Fitting a minibinder to a VapC toxin

How do you cover a greasy patch of protein when charges surround it? The target here, a type II toxin-antitoxin system VapC family toxin from Chloroflexota, presents aromatic and aliphatic side chains among lysines, arginines and aspartates. A binder has to bury the first group while accommodating the second.

Target sequence: MTRYLSDTHTLLWYVTANPALTAATRAVIQDRENQVFISAASIWEISIKQRLGKMSPLPEEPDQLLSNAGLLKLDITVEHAMLAGQLPLLHRDPFDRMLVAQAQIENLILITHDEDIGKYDVPTLWL

Starting minibinder, 85 residues: DLEFLASEEDMRNWTADEVMAFVADIFVDLYEENGGDISLDSLKELVRQYSPAMTDENFEIAMQMIEALYDYFMEDDGDDFYYDQ

The starting design meets the target through its second and fourth helices and its C-terminal tail. All structures and binding outcomes here come from computation, not measurement. Each variant is compared with the current lead, the best design up to that point.

1. The binder's A68, in helix 4, rests against the target's P94. Would dropping A68G from the panel mean missing a better binder? Prediction: yes, it binds better and becomes the current lead. Glycine only grazes P94, and some tail contacts disappear. Losing the methyl may let the helix settle more comfortably, though the contacts alone don't explain the gain.

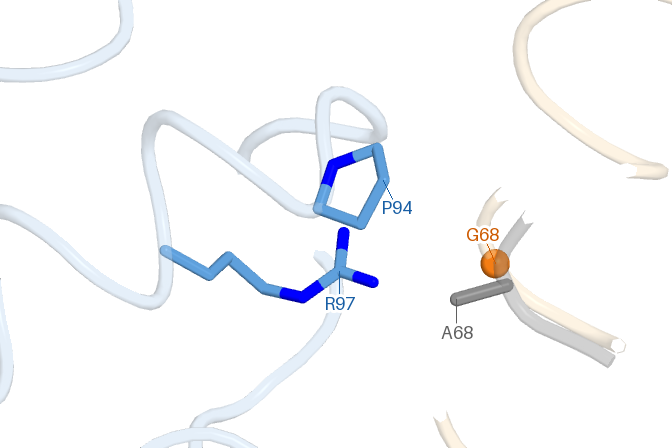
A68G near target P94 and R97, with the old side chain gray, the new one orange and target residues blue. These views use one predicted model apiece and draw its polar contacts as dashes; only those that persist from model to model count as bonds in the text.

2. Also in helix 4, Q64 lies against the target's G85. Is the Q64N variant a stronger binder? Prediction: no, it binds about as well, and the lead stands. The shorter amide still reaches G85, so the extra length seems dispensable.

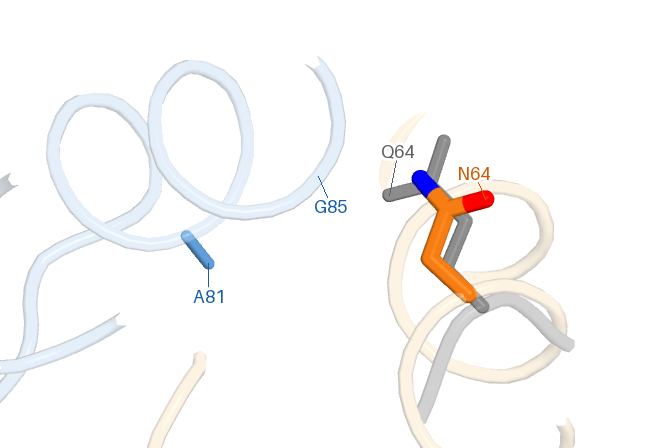
Q64N with target A81 and G85.

3. D25, in binder helix 2, forms a salt bridge with the target's R51. After D25T, does the binder hold on more or less avidly? Prediction: less avidly, so aspartate stays. Threonine finds no lasting partner. The binder's E32 picks up a bridge to R51, but apparently cannot make up for the lost charge pair.

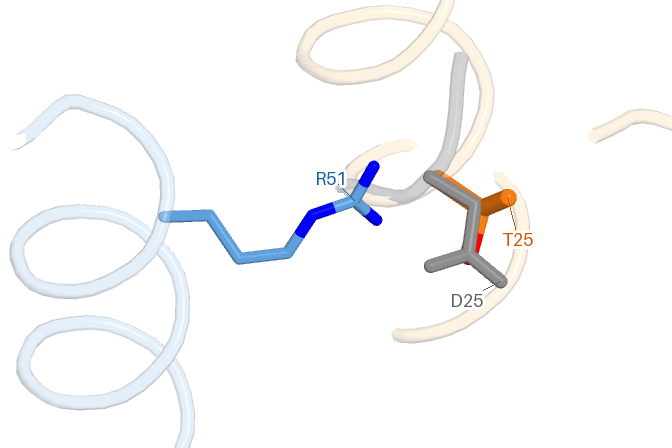
D25T with target R51.

4. Y72, in helix 4, hydrogen-bonds to the target's K49 and nestles against K49, D93, P94 and F95. Would you expect Y72K to destabilise the complex? Prediction: yes, severely, and the mutation is discarded. No reliable binding arrangement emerges. Lysine probably cannot replace the ring's broad surface, and it would bring positive charge close to K49.

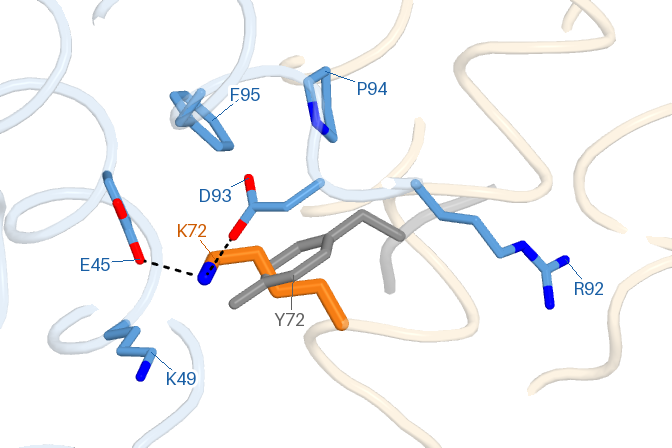
Y72K with target K49, D93, P94, F95 and neighbours.

5. E75, in helix 4, only brushes the target's R92. Would leaving out E75D cost us a better binder? Prediction: no, binding declines, so glutamate stays. Aspartate actually forms a salt bridge with R92, which makes the loss hard to explain from contacts. Its poorer fit to helical structure may outweigh the new pairing.

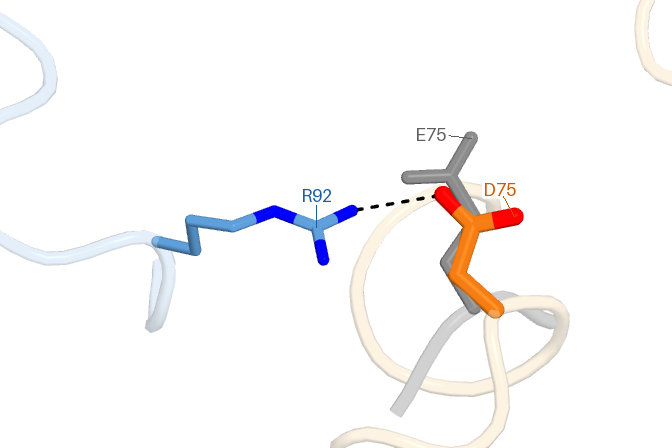
E75D with target R92.

6. The lead's G68 sits just within reach of the target's P94. Does G68Y make a stronger binder? Prediction: no, a far weaker one, and glycine remains. The model cannot place this variant with confidence. With glycine ahead of both alanine and tyrosine, the likely lesson is that there is little room here.

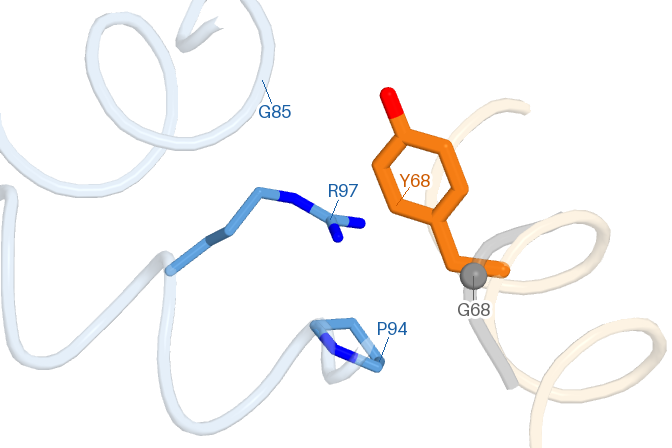
G68Y with target G85, P94 and R97.

7. D17, in helix 2, touches the target's I76 and hydrogen-bonds to its backbone, while lying near the negatively charged D75. Is binding more or less avid after D17N? Prediction: more avid, and this becomes the current lead. Asparagine keeps the backbone bond and now contacts and hydrogen-bonds to D75. Relief of charge repulsion is a plausible reason.

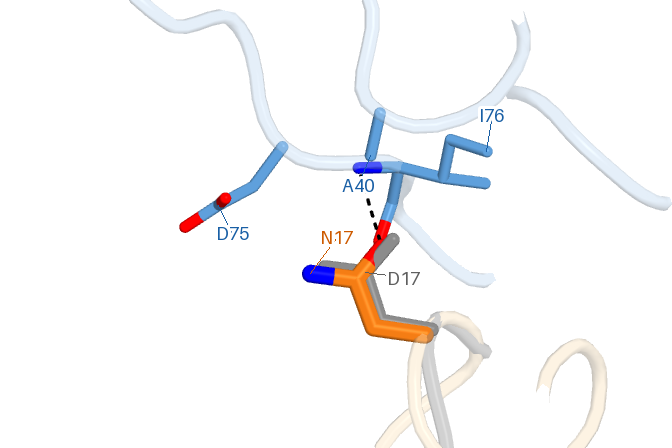
D17N with target A40, D75 and I76.

8. In the binder's tail, D79 makes glancing contact with the target's H9. Should D79S destabilise the complex? Prediction: no, stability likely stays about the same, and the lead is unchanged. Serine has no persistent partner, and the binder's F81 and Y83 shift their contacts. The tail seems able to rearrange at little cost.

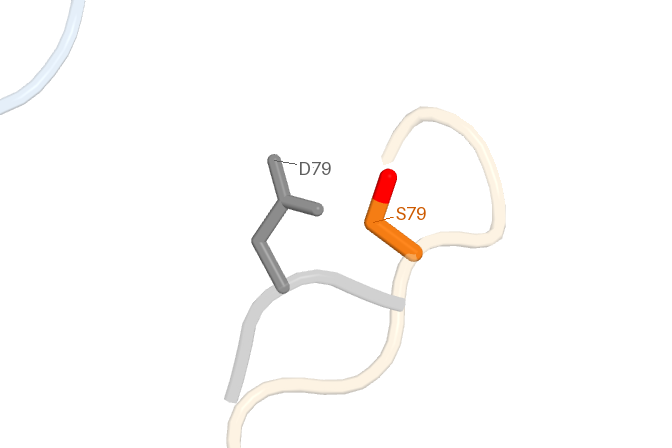
D79S, with the old binder laid onto the new pose and no target residue close enough to draw.

9. F73, in helix 4, fits among the target's I48, K49, L52, K54 and F95. If we skip F73V, do we miss a better binder? Prediction: no, binding falls sharply, so phenylalanine stays. Valine reaches only L52. It is still hydrophobic, but probably too small to fill the space between those nonpolar groups and lysine stems.

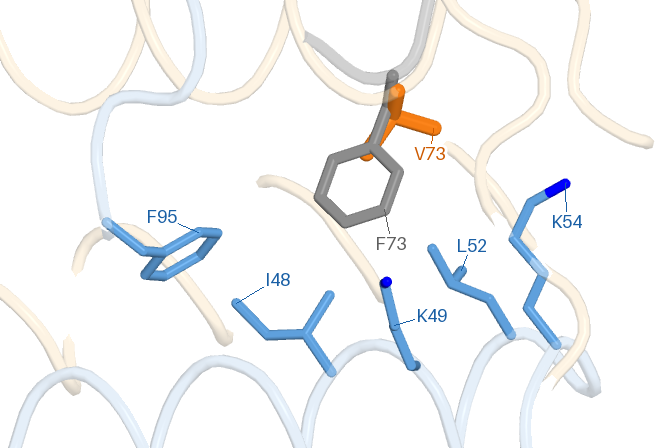
F73V with target I48, K49, L52, K54 and F95.

10. Back to the binder's Y72, with its hydrogen bond to target K49 and its ring against D93, P94 and F95. Is Y72Q a stronger binder? Prediction: no, it is much weaker and is set aside. Again there is no dependable bound structure. Glutamine is neutral and can hydrogen-bond, so the missing ring is the likelier problem shared with lysine.

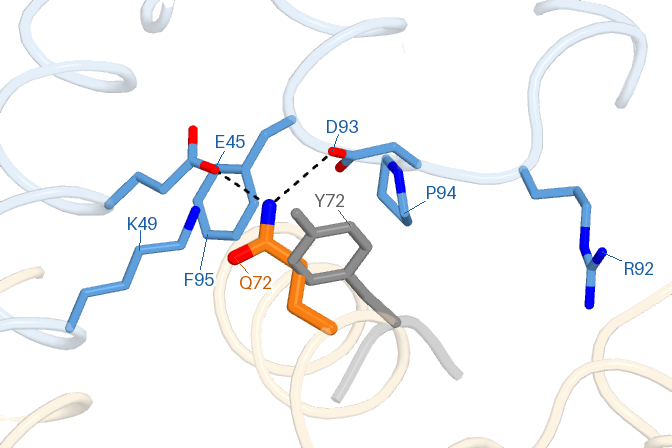
Y72Q with target K49, D93, P94, F95 and neighbours.

11. The lead's N17 hydrogen-bonds to the target's D75 and the backbone of I76. Does N17H bind more or less avidly? Prediction: less avidly, so asparagine stays. Histidine loses those bonds and only skims A40 and I76, while the binder's M20 and V28 also shed contacts. The rigid ring may sit awkwardly here.

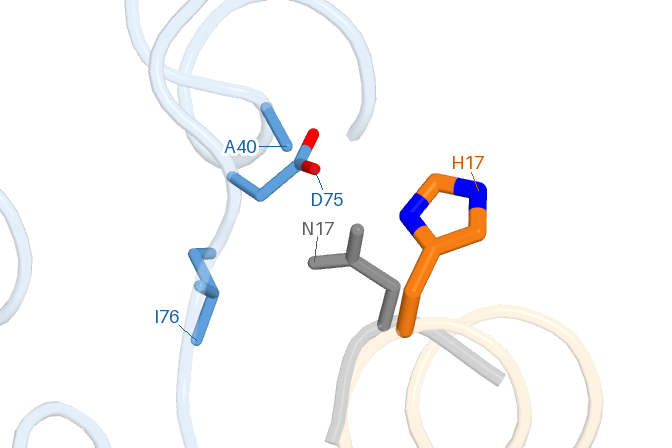
N17H with target A40, D75 and I76.

12. N17R replaces that same amide, bonded to target D75 and I76, with a long, positive side chain. Would it destabilise the complex? Prediction: no, stability looks similar, and N17 is retained. Arginine touches D75 and I76 only lightly, so the hydrogen bonds appear not to be essential. Attraction to D75 may compensate, an advantage that mostly neutral histidine would lack.

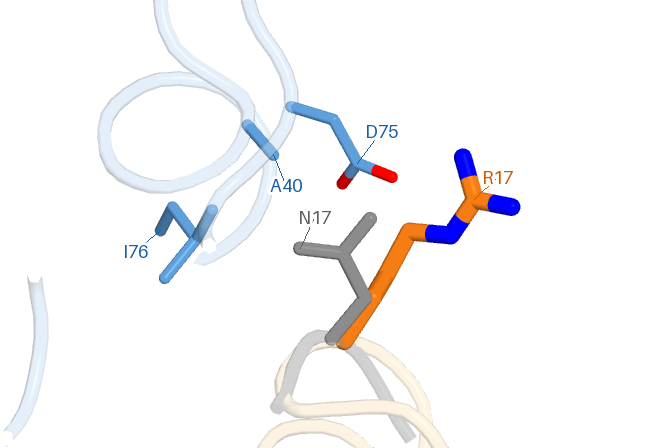
N17R with target A40, D75 and I76.

13. The tail's F81 lies against the target's H9, L12, W13 and M55. Would omitting F81Y mean overlooking a better binder? Prediction: no, it binds about the same, and the lead stands. Tyrosine gives up those contacts and just grazes K54, suggesting that this tail packing contributes less than its extent implies.

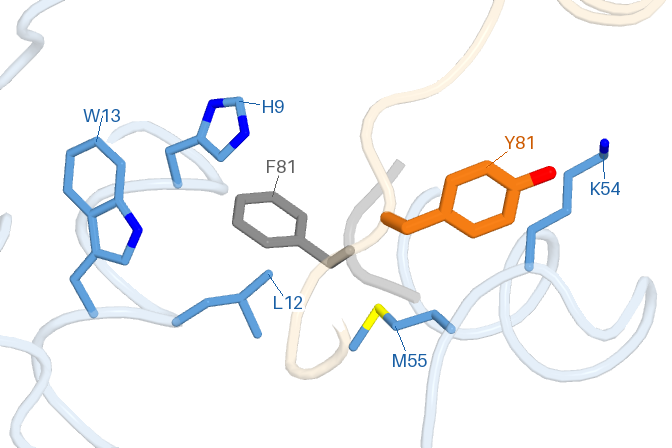
F81Y with target H9, L12, W13, K54 and M55.

14. M20, in helix 2, contacts the target's A41, W44 and I76. Is the M20A variant a stronger binder? Prediction: yes, stronger, and it becomes the current lead. Alanine stays against W44, its backbone now hydrogen-bonds to that residue, and the binder's M65 gains contact with W44 too. Trimming the side chain may allow a closer fit around the tryptophan.

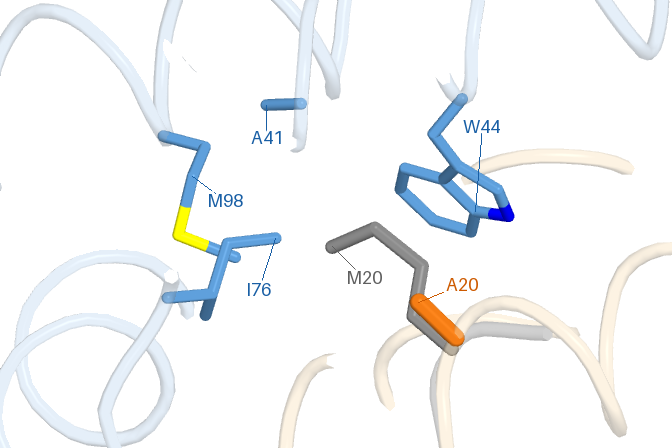
M20A with target A41, W44, I76 and M98.

15. D84, near the tail's end, has no regular contact with the target. Does D84N make binding more or less avid? Prediction: apparently neither, and the mutation is not carried forward. Asparagine is equally unengaged, so this charge probably matters little.

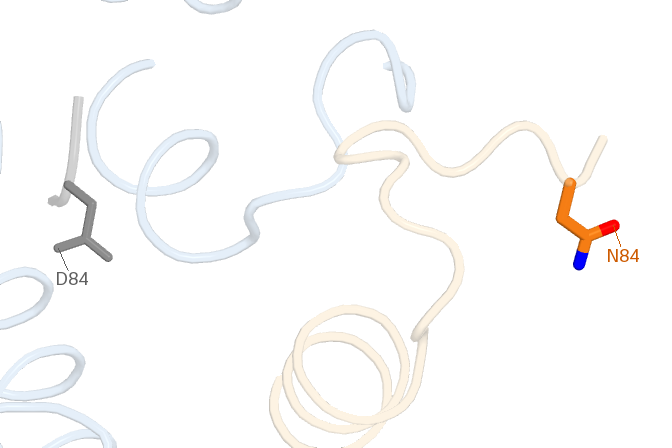
D84N, with the old binder laid onto the new pose and no target residue near enough to show.

16. D10, in binder helix 1, also lacks a steady target partner. Would you expect D10T to destabilise the complex? Prediction: no, stability is likely unchanged, and the lead stays. Threonine makes no lasting contact either, as expected away from the interface.

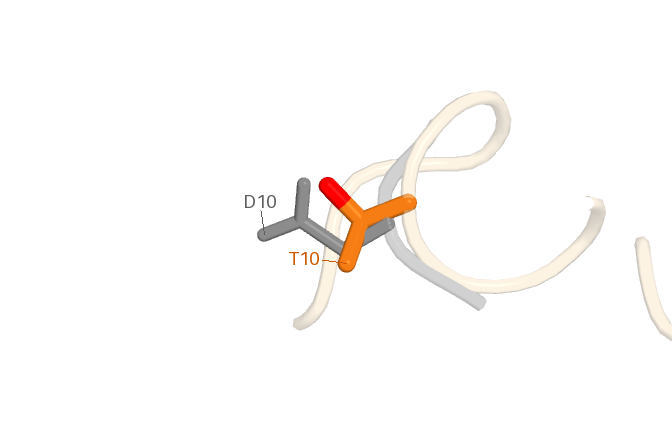
D10T, with no target residue close enough to draw.

The best design overall carries D17N/M20A/A68G. It is predicted to bind far better than the starting design, with a confidently modelled interface.

Final sequence: DLEFLASEEDMRNWTANEVAAFVADIFVDLYEENGGDISLDSLKELVRQYSPAMTDENFEIAMQMIEGLYDYFMEDDGDDFYYDQ

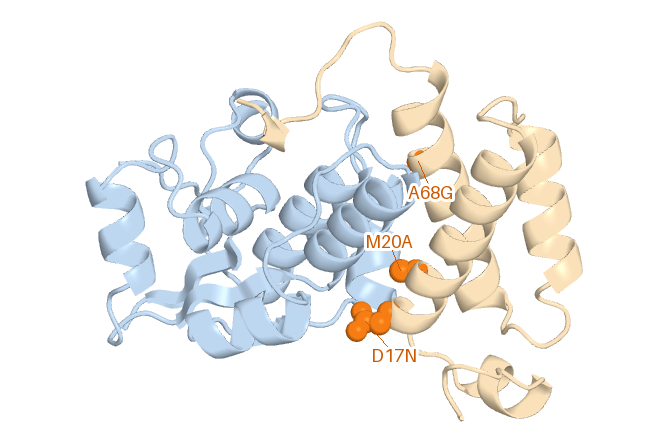
The final complex, with the target pale blue, the binder pale orange and side chains that differ from the start as orange spheres.

So what does this target want? The predictions favor large aromatics in helix 4: tyrosine at binder position 72, against target K49, P94 and F95, and phenylalanine at 73, among I48, L52 and F95. Nearby they favor small residues, with alanine at 20 beside target W44 and glycine at 68 beside P94. They also favor aspartate at 25 opposite target R51, and asparagine or arginine at 17 near target D75.

Changes to avoid, on these predictions, are losing either ring, adding bulk at binder position 68, putting aspartate or histidine at 17, and shortening E75, even for a new salt bridge. The tail tolerates the mutations tried but gains nothing clear from them.